The surface that this nanobody covered is a mixture of helix and loop, where exposed aromatic rings lie among polar and charged side chains. It belongs to a sulfotransferase domain-containing protein from Pseudomonadota, and the sequence used may be just one domain of that protein.

Target: MKIDSVKIFGERHTGTNALNLFLRENFELKFKYYEFLGWKHRLAPEKVEWMKHDTNNVLFIFLFRNPYTWLNSMYKEPYYHHYLKINDRSFEEFIKFSIEDYENSICLWNLKNDSYLRMSKEVKYSLNIRIEDFRLDQSKIHALIAEIMGIESAEFIAFTNYVNGRGIEITKDIDKSLTIPELTNSEINYINSFLSRSIMKEIGYDFL

Starting nanobody: EVQLVESGGGLVQAGGSLRLSCVASGITLRGGLLAWYRQPPGNERDWVATIFGSITYYADSVKGRFTVSRDNAKNTLYLQMNSLEPEDTATYYCWDDDPDIWGQGTLVTVSS

Backbone model:
């Protein structure tokens, strides 16, 4: 069976834009956007919803990010949530603040990623990628995708032009943004009290 | 407040041209993923075109006739529609993928 299209799901700040551009440079794929199963940053659709669509030739790629760096990234780049006045608050206040009807951003991280993990096990073709691994070894990610697509001889083109959701280049800052920030014991205790142990284990992230 | 406002719709004869504009406020459109959708009368909303950085992508029904573009200085997304056909009659919406926001739409009517 031939894969001819791709749909990416992942929460904001997980590198979905960089992955999109990497795939465009390396593979001949039709990209599915909002018209196919909705927004890339939504909770993944349940089986009753996505089964209404033809998914047989679609590779689903799910992006994940370390929750500590993700929380810091959300705090530093809150442009979509200016109504929450995140820039006026400390990081400790931010992690406790209710967001998008979630109790806090950690709960948002848990529920989004749980939905991606569940869908990834149910669809015909899927690949789970951590942004950290994409940054570390793109040739390995490329080889996995080529194998799934059944491509015997695929030229690898490294992607170095990282951009955020507003199209702003962050290439020089990406390694710093993926480094776990210095957090207080109070912040760590709060974050860890909400993080799902099963989700952390399944994606392969360690607690601080 | 983040808003997208479409304009440029109207009545046009078949074979004619229109340019739609989508002006953003409260957010910068720069290199983000943006799209045009349309909703024909009595039908569901259909994808028309996407722009992401310099990359553009079109529905088969409009390929070669429509061109999506962005003017960063004016914070505006455009849709140039040429060789219009009656089946292009719809309310046209612009959409910003991040933060998942829609404009209110602009009506295009193509008469034969």
């Amino acid at each position: 069976m031939k894969i001819d299209s791709v749909k990416i799901f992942g929460e904001r700040h997980t590198g979905t834009n960089a992955l999109n551009l990497f795939l465009r440079e390396n593979f001949e794929l039709k990209f599915k956007y909002y018209e196919f199963l909705g927004w890339k940053h939504r909770l993944a659709p349940e089986k009753v919803e996505w089964m209404k669509h033809d998914t047989n030739n679609v590779l689903f790629i799910f992006l994940f990010r370390n929750p500590y760096t993700w929380l810091n990234s959300m705090y530093k780049e809150p442009y979509y949530h200016h109504y929450l006045k995140i820039n006026d608050r400390s990081f400790e206040e931010f992690i406790k603040f209710s967001i998008e009807d979630y109790e806090n951003s950690i709960c948002l991280w848990n529920l989004k990623n749980d939905s991606y993990l569940r869908m990834s096990k149910e669809v015909k073709y899927s690949l789970n990628i951590r942004i950290e691994d994409f940054r570390l070894d793109q040739s390995k990610i490329h080889a996995l995708i080529a194998e799934i697509m059944g491509i015997e001889s695929a030229e690898f083109i490294a992607f170095t032009n990282y951009v955020n959701g507003r199209g702003i280049e962050i290439t020089k800052d990406i390694d710093k943004s993926l480094t776990i920030p210095e957090l207080t014991n109070s912040e760590i205790n709060y974050i860890n009290s909400f993080l799902s142990r099963s989700i952390m284990k399944e994606i392969g992230y360690d607690f601080l | 407040e983040v808003q997208l406002v479409e304009s440029g719709g109207g009545l046009v004869q078949a074979g004619g041209s229109l340019r739609l504009s989508c002006v953003a406020s409260g957010i910068t459109l720069r290199g983000g993923l943006l799209a045009w959708y349309r909703q024909p009368p009595g039908n569901e909303r259909d994808w028309v075109a996407t722009i992401f950085g310099s990359i553009t992508y079109y529905a088969d029904s409009v390929k070669g006739r429509f061109t999506v573009s962005r003017d960063n200085a004016k914070n505006t997304l455009y849709l140039q529609m040429n060789s219009l056909e009656p089946e292009d009659t719809a309310t046209y919406y612009c959409w910003d993928d991040d933060p998942d926001i829609w404009g209110q739409g602009t009506l295009v009517t193509v008469s034969s």

All structures and outcomes here came from a structure prediction model, and real binding may differ. Residues are numbered sequentially along each chain, not by an antibody scheme. Each round edited the best design so far, called the baseline, and was compared with it.

## Round 1: P99N

The binder was altered by P99N, and its predicted grip on the target tightened. The starting design could not be placed reliably, whereas the variant settled with Asn99, in CDR3, grazing the target's Trp39, Tyr79 and Tyr80. Such light contact hardly explained the gain, though removing proline may have freed the loop to adopt a better shape. The edit was kept.

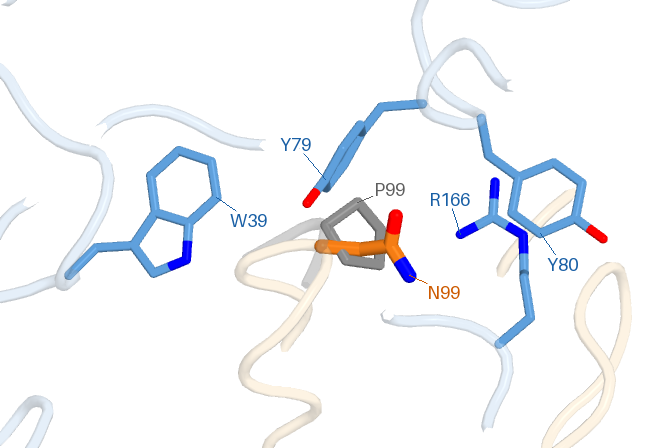
P99N with target Trp39, Tyr79, Tyr80 and Arg166, showing the old side chain in gray, the new in orange and target residues in blue. Each close-up shows one of several predicted models, with close polar atoms joined by dashes; the text follows the consensus of the predictions, so the two can differ.

## Round 2: S54D

With S54D in place, the binder was expected to bind better. Neither serine nor aspartate at this CDR2 position held a steady contact, and the binder's Tyr57 lost its hydrogen bond and packing with target Tyr33. The contacts thus left the improvement unexplained. Asp54 joined the baseline.

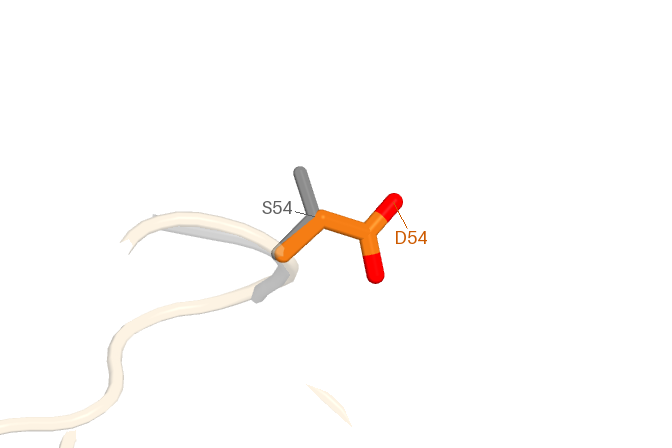
S54D, with no target residue close enough to be drawn.

## Round 3: D97N and D98S

Under D97N and D98S, modelled binding deteriorated sharply. In the baseline's CDR3, Asp97 lay against target Lys40, formed a salt bridge with it and hydrogen-bonded through its backbone to Trp39. Asp98 hydrogen-bonded to target Asn17 and the backbone of Gly165. With both carboxylates gone, the model could no longer place the binder with confidence. Lost charge pairing was a likely cause, but the edits could not be separated, and both were dropped.

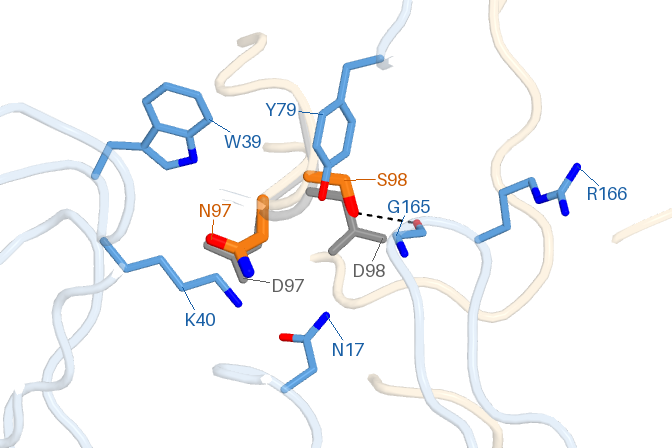
D97N and D98S with target Asn17, Trp39, Lys40 and Tyr79.

## Round 4: L33F

As for L33F, the binder ended up with about the same predicted affinity. Leu33, in CDR1, rested on the target's Tyr33, and the larger phenylalanine reached Asn17 too. The binder's Trp47 and Trp95 gained packing with target Tyr33 and Trp39 respectively, while its Phe52 lost contact with Asn20. These changes may have offset one another. The baseline stood.

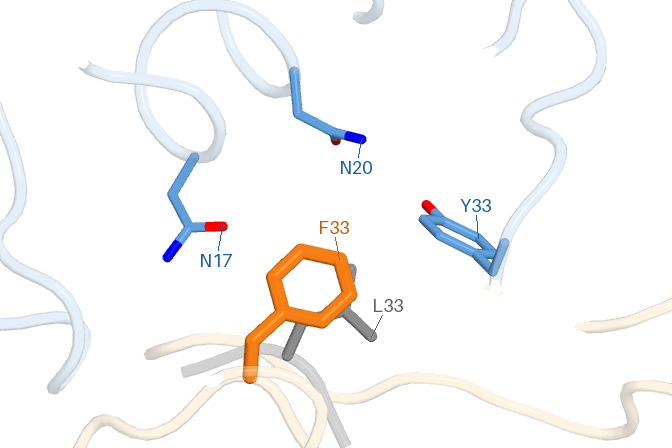
L33F with target Asn17, Asn20 and Tyr33.

## Round 5: F52L

After F52L, the binder showed a computed gain in affinity. Phe52, in CDR2, had covered the target's helical Asn17, Asn20 and Leu21, along with Tyr162. Leucine gave up Tyr162 but held the helix. Binder Trp47, Trp95 and Asp98 gained packing with target Tyr33, Trp39 and Tyr79 respectively, though Asp98 lost its hydrogen bond to Asn17. A smaller hydrophobic side chain may have let the rest of the binder sit closer. Leu52 was carried forward.

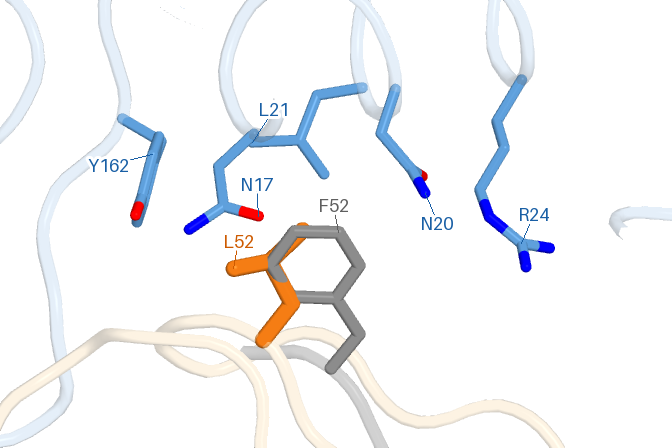
F52L with target Asn17, Asn20, Leu21 and Tyr162.

## Round 6: L52M and D97K

L52M and D97K together greatly loosened the predicted grip. No dependable pose remained, so neither Leu52's helix contacts nor Asp97's links to target Trp39 and Lys40 had a clear replacement. Lysine at 97 would put a positive charge beside Lys40, making repulsion plausible, but methionine's share was unknown. Neither edit was kept.

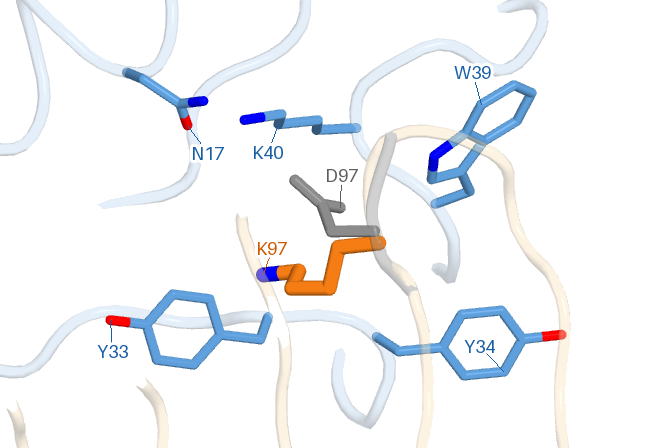
D97K, with the variant laid onto the earlier design's pose, near target Tyr34, Trp39 and Lys40.

## Round 7: T50I, D54G, D97K and D98S

Carrying T50I, D54G, D97K and D98S, the binder was expected to bind far worse. In the baseline's CDR2, Thr50 skimmed target Tyr33, and Asp54 by now lay against Asn164 and hydrogen-bonded to the Gly165 backbone. Asp97 paired with target Lys40, and Asp98 leaned on Tyr79. The variant had no reliable placement. Loss of Asp97 was common to this round and rounds 3 and 6, which made it the leading suspect without isolating it. The set was discarded.

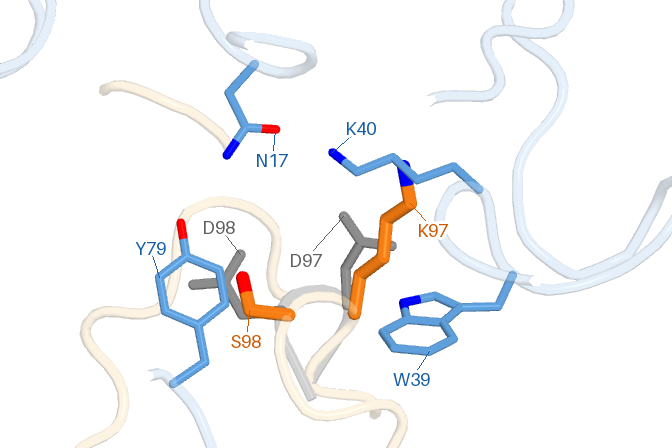
D97K and D98S, with the variant laid onto the earlier design's pose, near target Asn17, Trp39, Lys40 and Tyr79.

## Round 8: G53A and D100A

With G53A and D100A, modelled binding improved over the baseline. In CDR2, Gly53 had brushed target Tyr162, and alanine brushed Leu21 and Val163 instead. In CDR3, Ala100 lay against target Trp39 as aspartate had, but without placing a charge by the ring. The binder's Asp98 traded its Tyr79 contact for a hydrogen bond to Asn17 and a salt bridge with Lys40. That extra charge pairing may have helped, though neither edit could be credited alone. Both were kept.

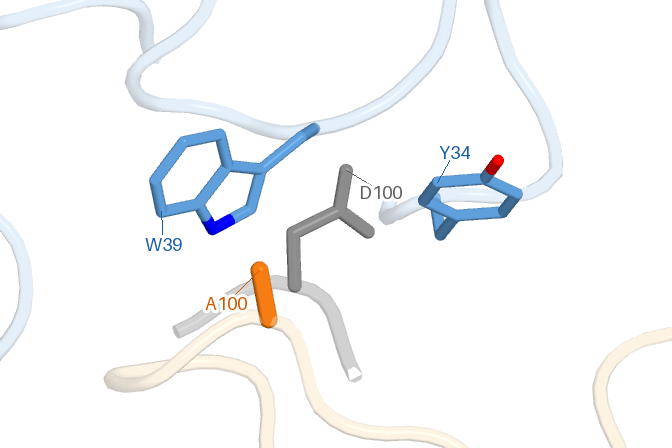
D100A with target Tyr34 and Trp39.

## Round 9: Y57L

Y57L left the binder with about the same predicted affinity. Tyr57, in CDR2, had lain along target Arg24 and hydrogen-bonded to it. Leucine could not make that bond but touched Arg24, Phe31 and Tyr33. Binder Ala53 settled onto target Leu21, while Trp47 left Tyr33. Wider hydrophobic contact apparently made up for the losses and no more, so tyrosine stayed.

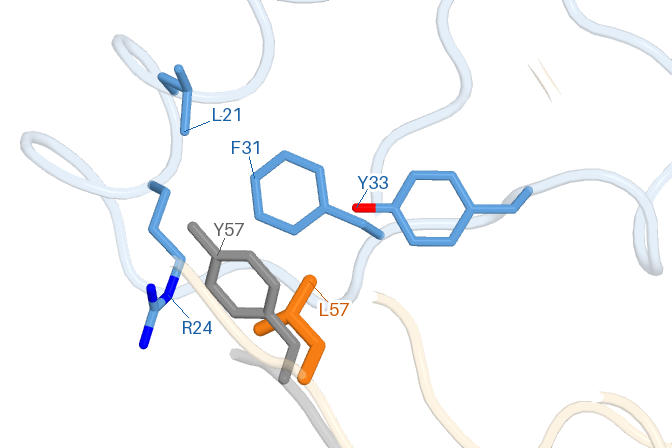
Y57L with target Leu21, Arg24, Phe31 and Tyr33.

## Round 10: L33H, T50F, L52Q and I55F

After L33H, T50F, L52Q and I55F, the binder showed a computed loss in affinity. His33 exchanged leucine's contact with target Tyr33 for packing and a hydrogen bond at Asn17, while Phe50 touched Tyr33 as threonine had. Gln52 hydrogen-bonded to the Asn17 backbone and kept Leu21 but lost Asn20. Phe55, in CDR2, lay against Leu21 and Tyr162, where isoleucine had only grazed Leu21.

Elsewhere, binder Trp47 lost contact with target Glu35, and Asp98 lost its salt bridge with Lys40. The new hydrogen bonds may not have repaid those losses and the cost of burying polar groups. All four edits were dropped.

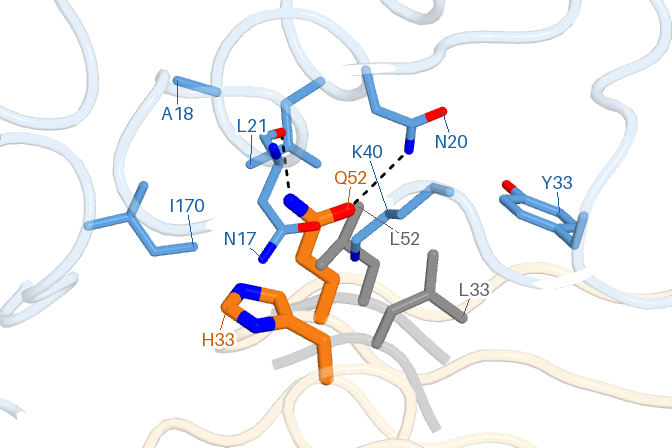
L33H and L52Q with target Asn17, Asn20, Leu21 and Tyr33.

## Round 11: L33F

The binder was again altered by L33F, and its predicted grip tightened. As in round 4, phenylalanine added target Asn17 to the Tyr33 contact. Binder Asp98 regained packing with Tyr79, while Trp47 left Glu35 and Thr50 eased away from Tyr33. The baseline had since acquired F52L, G53A and D100A, and the smaller residue at 52 perhaps left more room for a ring beside Asn17. An edit that had been neutral in one setting was worth keeping in this one.

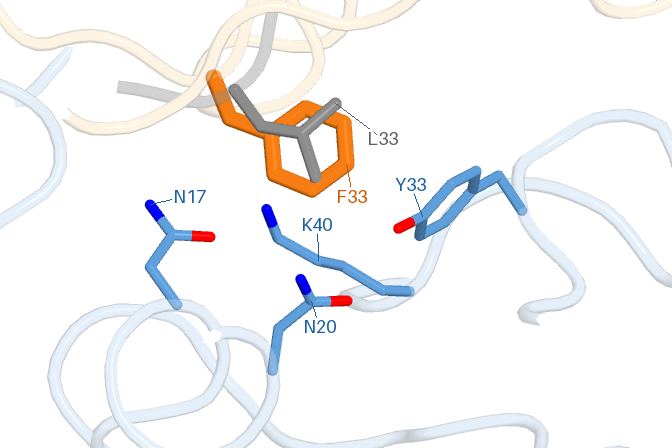
L33F with target Asn17, Asn20, Tyr33 and Lys40.

## Round 12: D97V

With D97V in place, the binder was expected to bind far worse. Valine preserved both the backbone hydrogen bond to target Trp39 and the packing against Lys40, and only the salt bridge disappeared. This single edit was the clearest evidence that the negative charge at 97 mattered, and it supported the suspicion raised by the earlier combinations. Asp97 was retained.

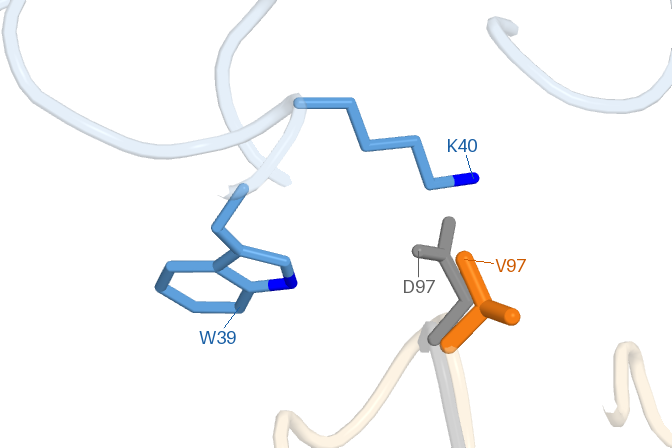
D97V with target Trp39 and Lys40.

## Round 13: G31D and N99K

Under G31D and N99K, modelled binding held steady. Gly31, in CDR1, had skimmed the target loop from Val163 to Gly167, and aspartate hydrogen-bonded to Asn164. Asn99 had lain against target Tyr79 and bonded to the Tyr80 backbone. Lysine touched both tyrosines and bonded to Tyr80 through its own backbone, while binder Asp98 lost its packing with Tyr79. The rearranged contacts brought no net benefit, and the baseline was unchanged.

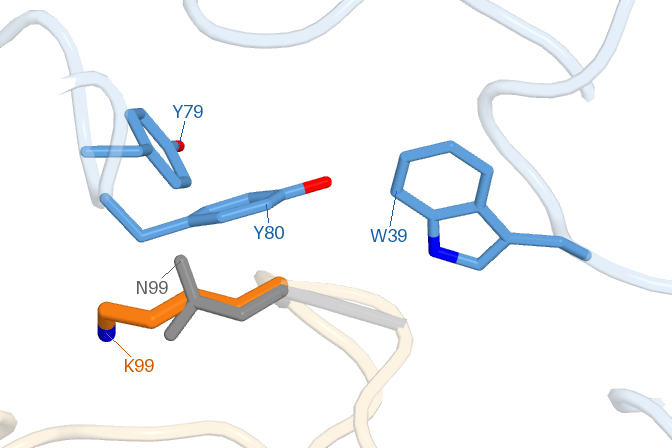
N99K with target Trp39, Tyr79 and Tyr80.

## Round 14: G31K and A100L

As for G31K and A100L, the binder ended up with weaker predicted binding. Lys31 found no steady partner on the loop that glycine had skimmed, possibly because target Arg166 repelled it. Leu100 kept target Trp39 and added Tyr80, and binder Ile55 and Tyr57 gained contact with Leu21. However, Phe33 left target Asn17, and Asp98 lost its salt bridge with Lys40, as in round 10. The bulkier leucine may have displaced CDR3, but either edit could have been responsible. Neither was adopted.

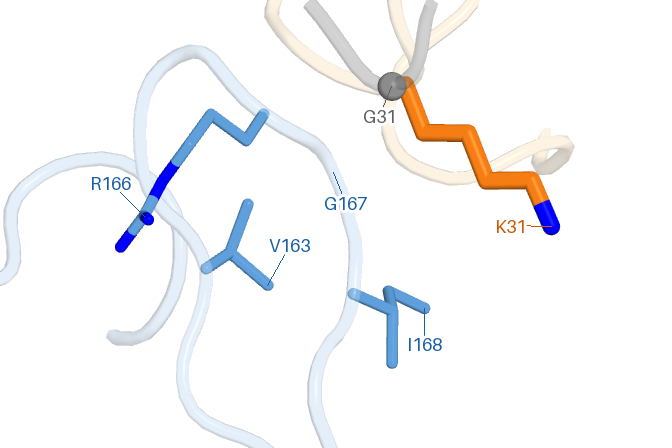
G31K with target Val163, Arg166, Gly167 and Ile168.

## Round 15: L52T

After L52T, the binder showed a large computed loss in affinity. Leucine had covered target Asn17, Asn20 and Leu21, and with threonine the model found no convincing placement. Shorter and more polar, threonine probably could not fill this patch. Together with round 5, this suggested that leucine was near the best size for it, and Leu52 stayed.

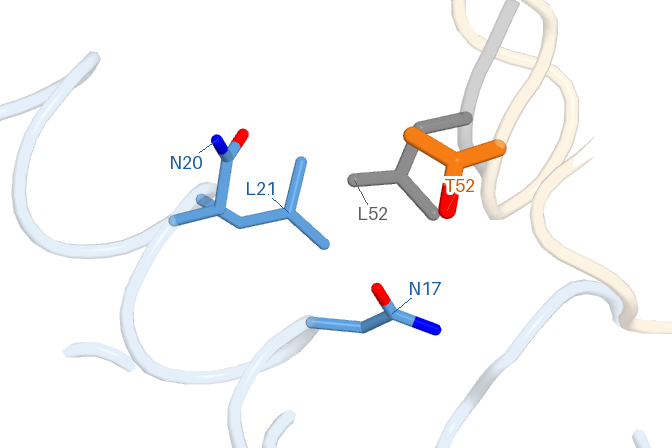
L52T with target Asn17, Asn20 and Leu21.

## Round 16: T28N, T50V, I55K and A100G

The binder was altered by T28N, T50V, I55K and A100G, and its predicted grip tightened. Position 28, in CDR1, had no steady contact before or after. Val50 sat against target Tyr33, which threonine had only skimmed, so exchanging a hydroxyl for a methyl plausibly suited the ring. Lys55 went beyond isoleucine's light touch on Leu21 to lie along both Leu21 and Tyr162, presumably using its hydrocarbon stem. Gly100 kept only faint contact with Trp39.

Binder Arg30 gained packing with target Arg166, and Trp47 gained a hydrogen bond to the Phe31 backbone. Against that, Phe33 left Asn17, Asp98 left Tyr79, and Asp46 came near the like-charged target Glu35. No edit could be singled out, and all four were carried forward.

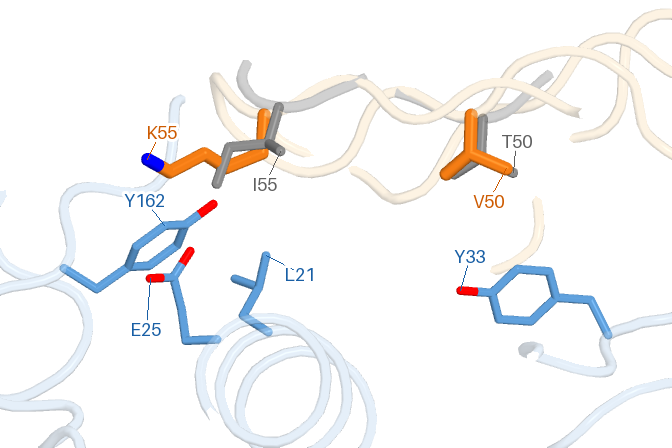
T50V and I55K with target Leu21, Glu25, Tyr33 and Tyr162.

## Round 17: I27Y

With I27Y in place, the binder was expected to bind about as well as before. Ile27, in CDR1, had rested on target Tyr80, whereas tyrosine made no steady contact. Losing that contact at little cost suggested that it was peripheral. The edit was not kept.

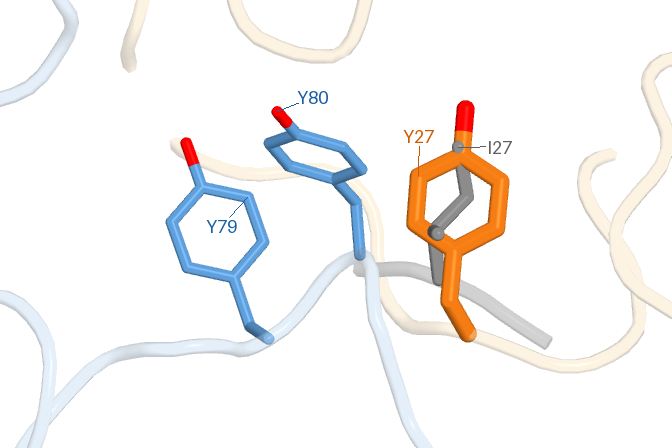
I27Y with target Tyr79 and Tyr80.

## The design and its interface

The best design overall came from round 16. It had a confidently modelled interface and was predicted to bind far better than the start, from which it differed by T28N, L33F, T50V, F52L, G53A, S54D, I55K, P99N and D100G.

Final nanobody: EVQLVESGGGLVQAGGSLRLSCVASGINLRGGFLAWYRQPPGNERDWVAVILADKTYYADSVKGRFTVSRDNAKNTLYLQMNSLEPEDTATYYCWDDDNGIWGQGTLVTVSS

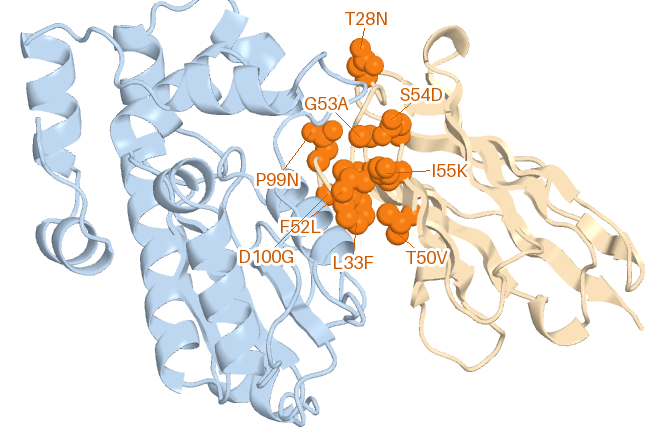
The whole final complex, with the target in pale blue, the binder in pale orange and side chains that differ from the start as orange spheres.

Above all, the predictions favored negative charge facing target Lys40. Every variant that replaced binder Asp97 fared far worse. Asp98 also paired with Lys40 and hydrogen-bonded to Asn17, and rounds that broke its salt bridge did worse, though always with several edits at once.

On the target helix bearing Asn17, Asn20 and Leu21, they favored a medium hydrophobic side chain at binder position 52, where leucine beat both phenylalanine and threonine. Nearby, Ala53 and Lys55 touched target Tyr162, and Tyr57, for which leucine served about equally, covered Leu21 and Arg24.

The target's aromatic residues were met largely by nonpolar surface. Binder Phe33, Trp47 and Val50 surrounded target Tyr33, while Trp95, Trp102 and Tyr37 lay against Tyr34, with Trp95 also reaching Trp39. Small, uncharged residues at 100 appeared in improved designs, and positions 27 and 99 seemed tolerant of change.

The predictions argued most strongly against removing or reversing the charge at 97 and against a short polar residue at 52. More tentatively, they disfavored lysine at 31 combined with bulk at 100, and added contacts that came at the expense of a salt bridge to target Lys40.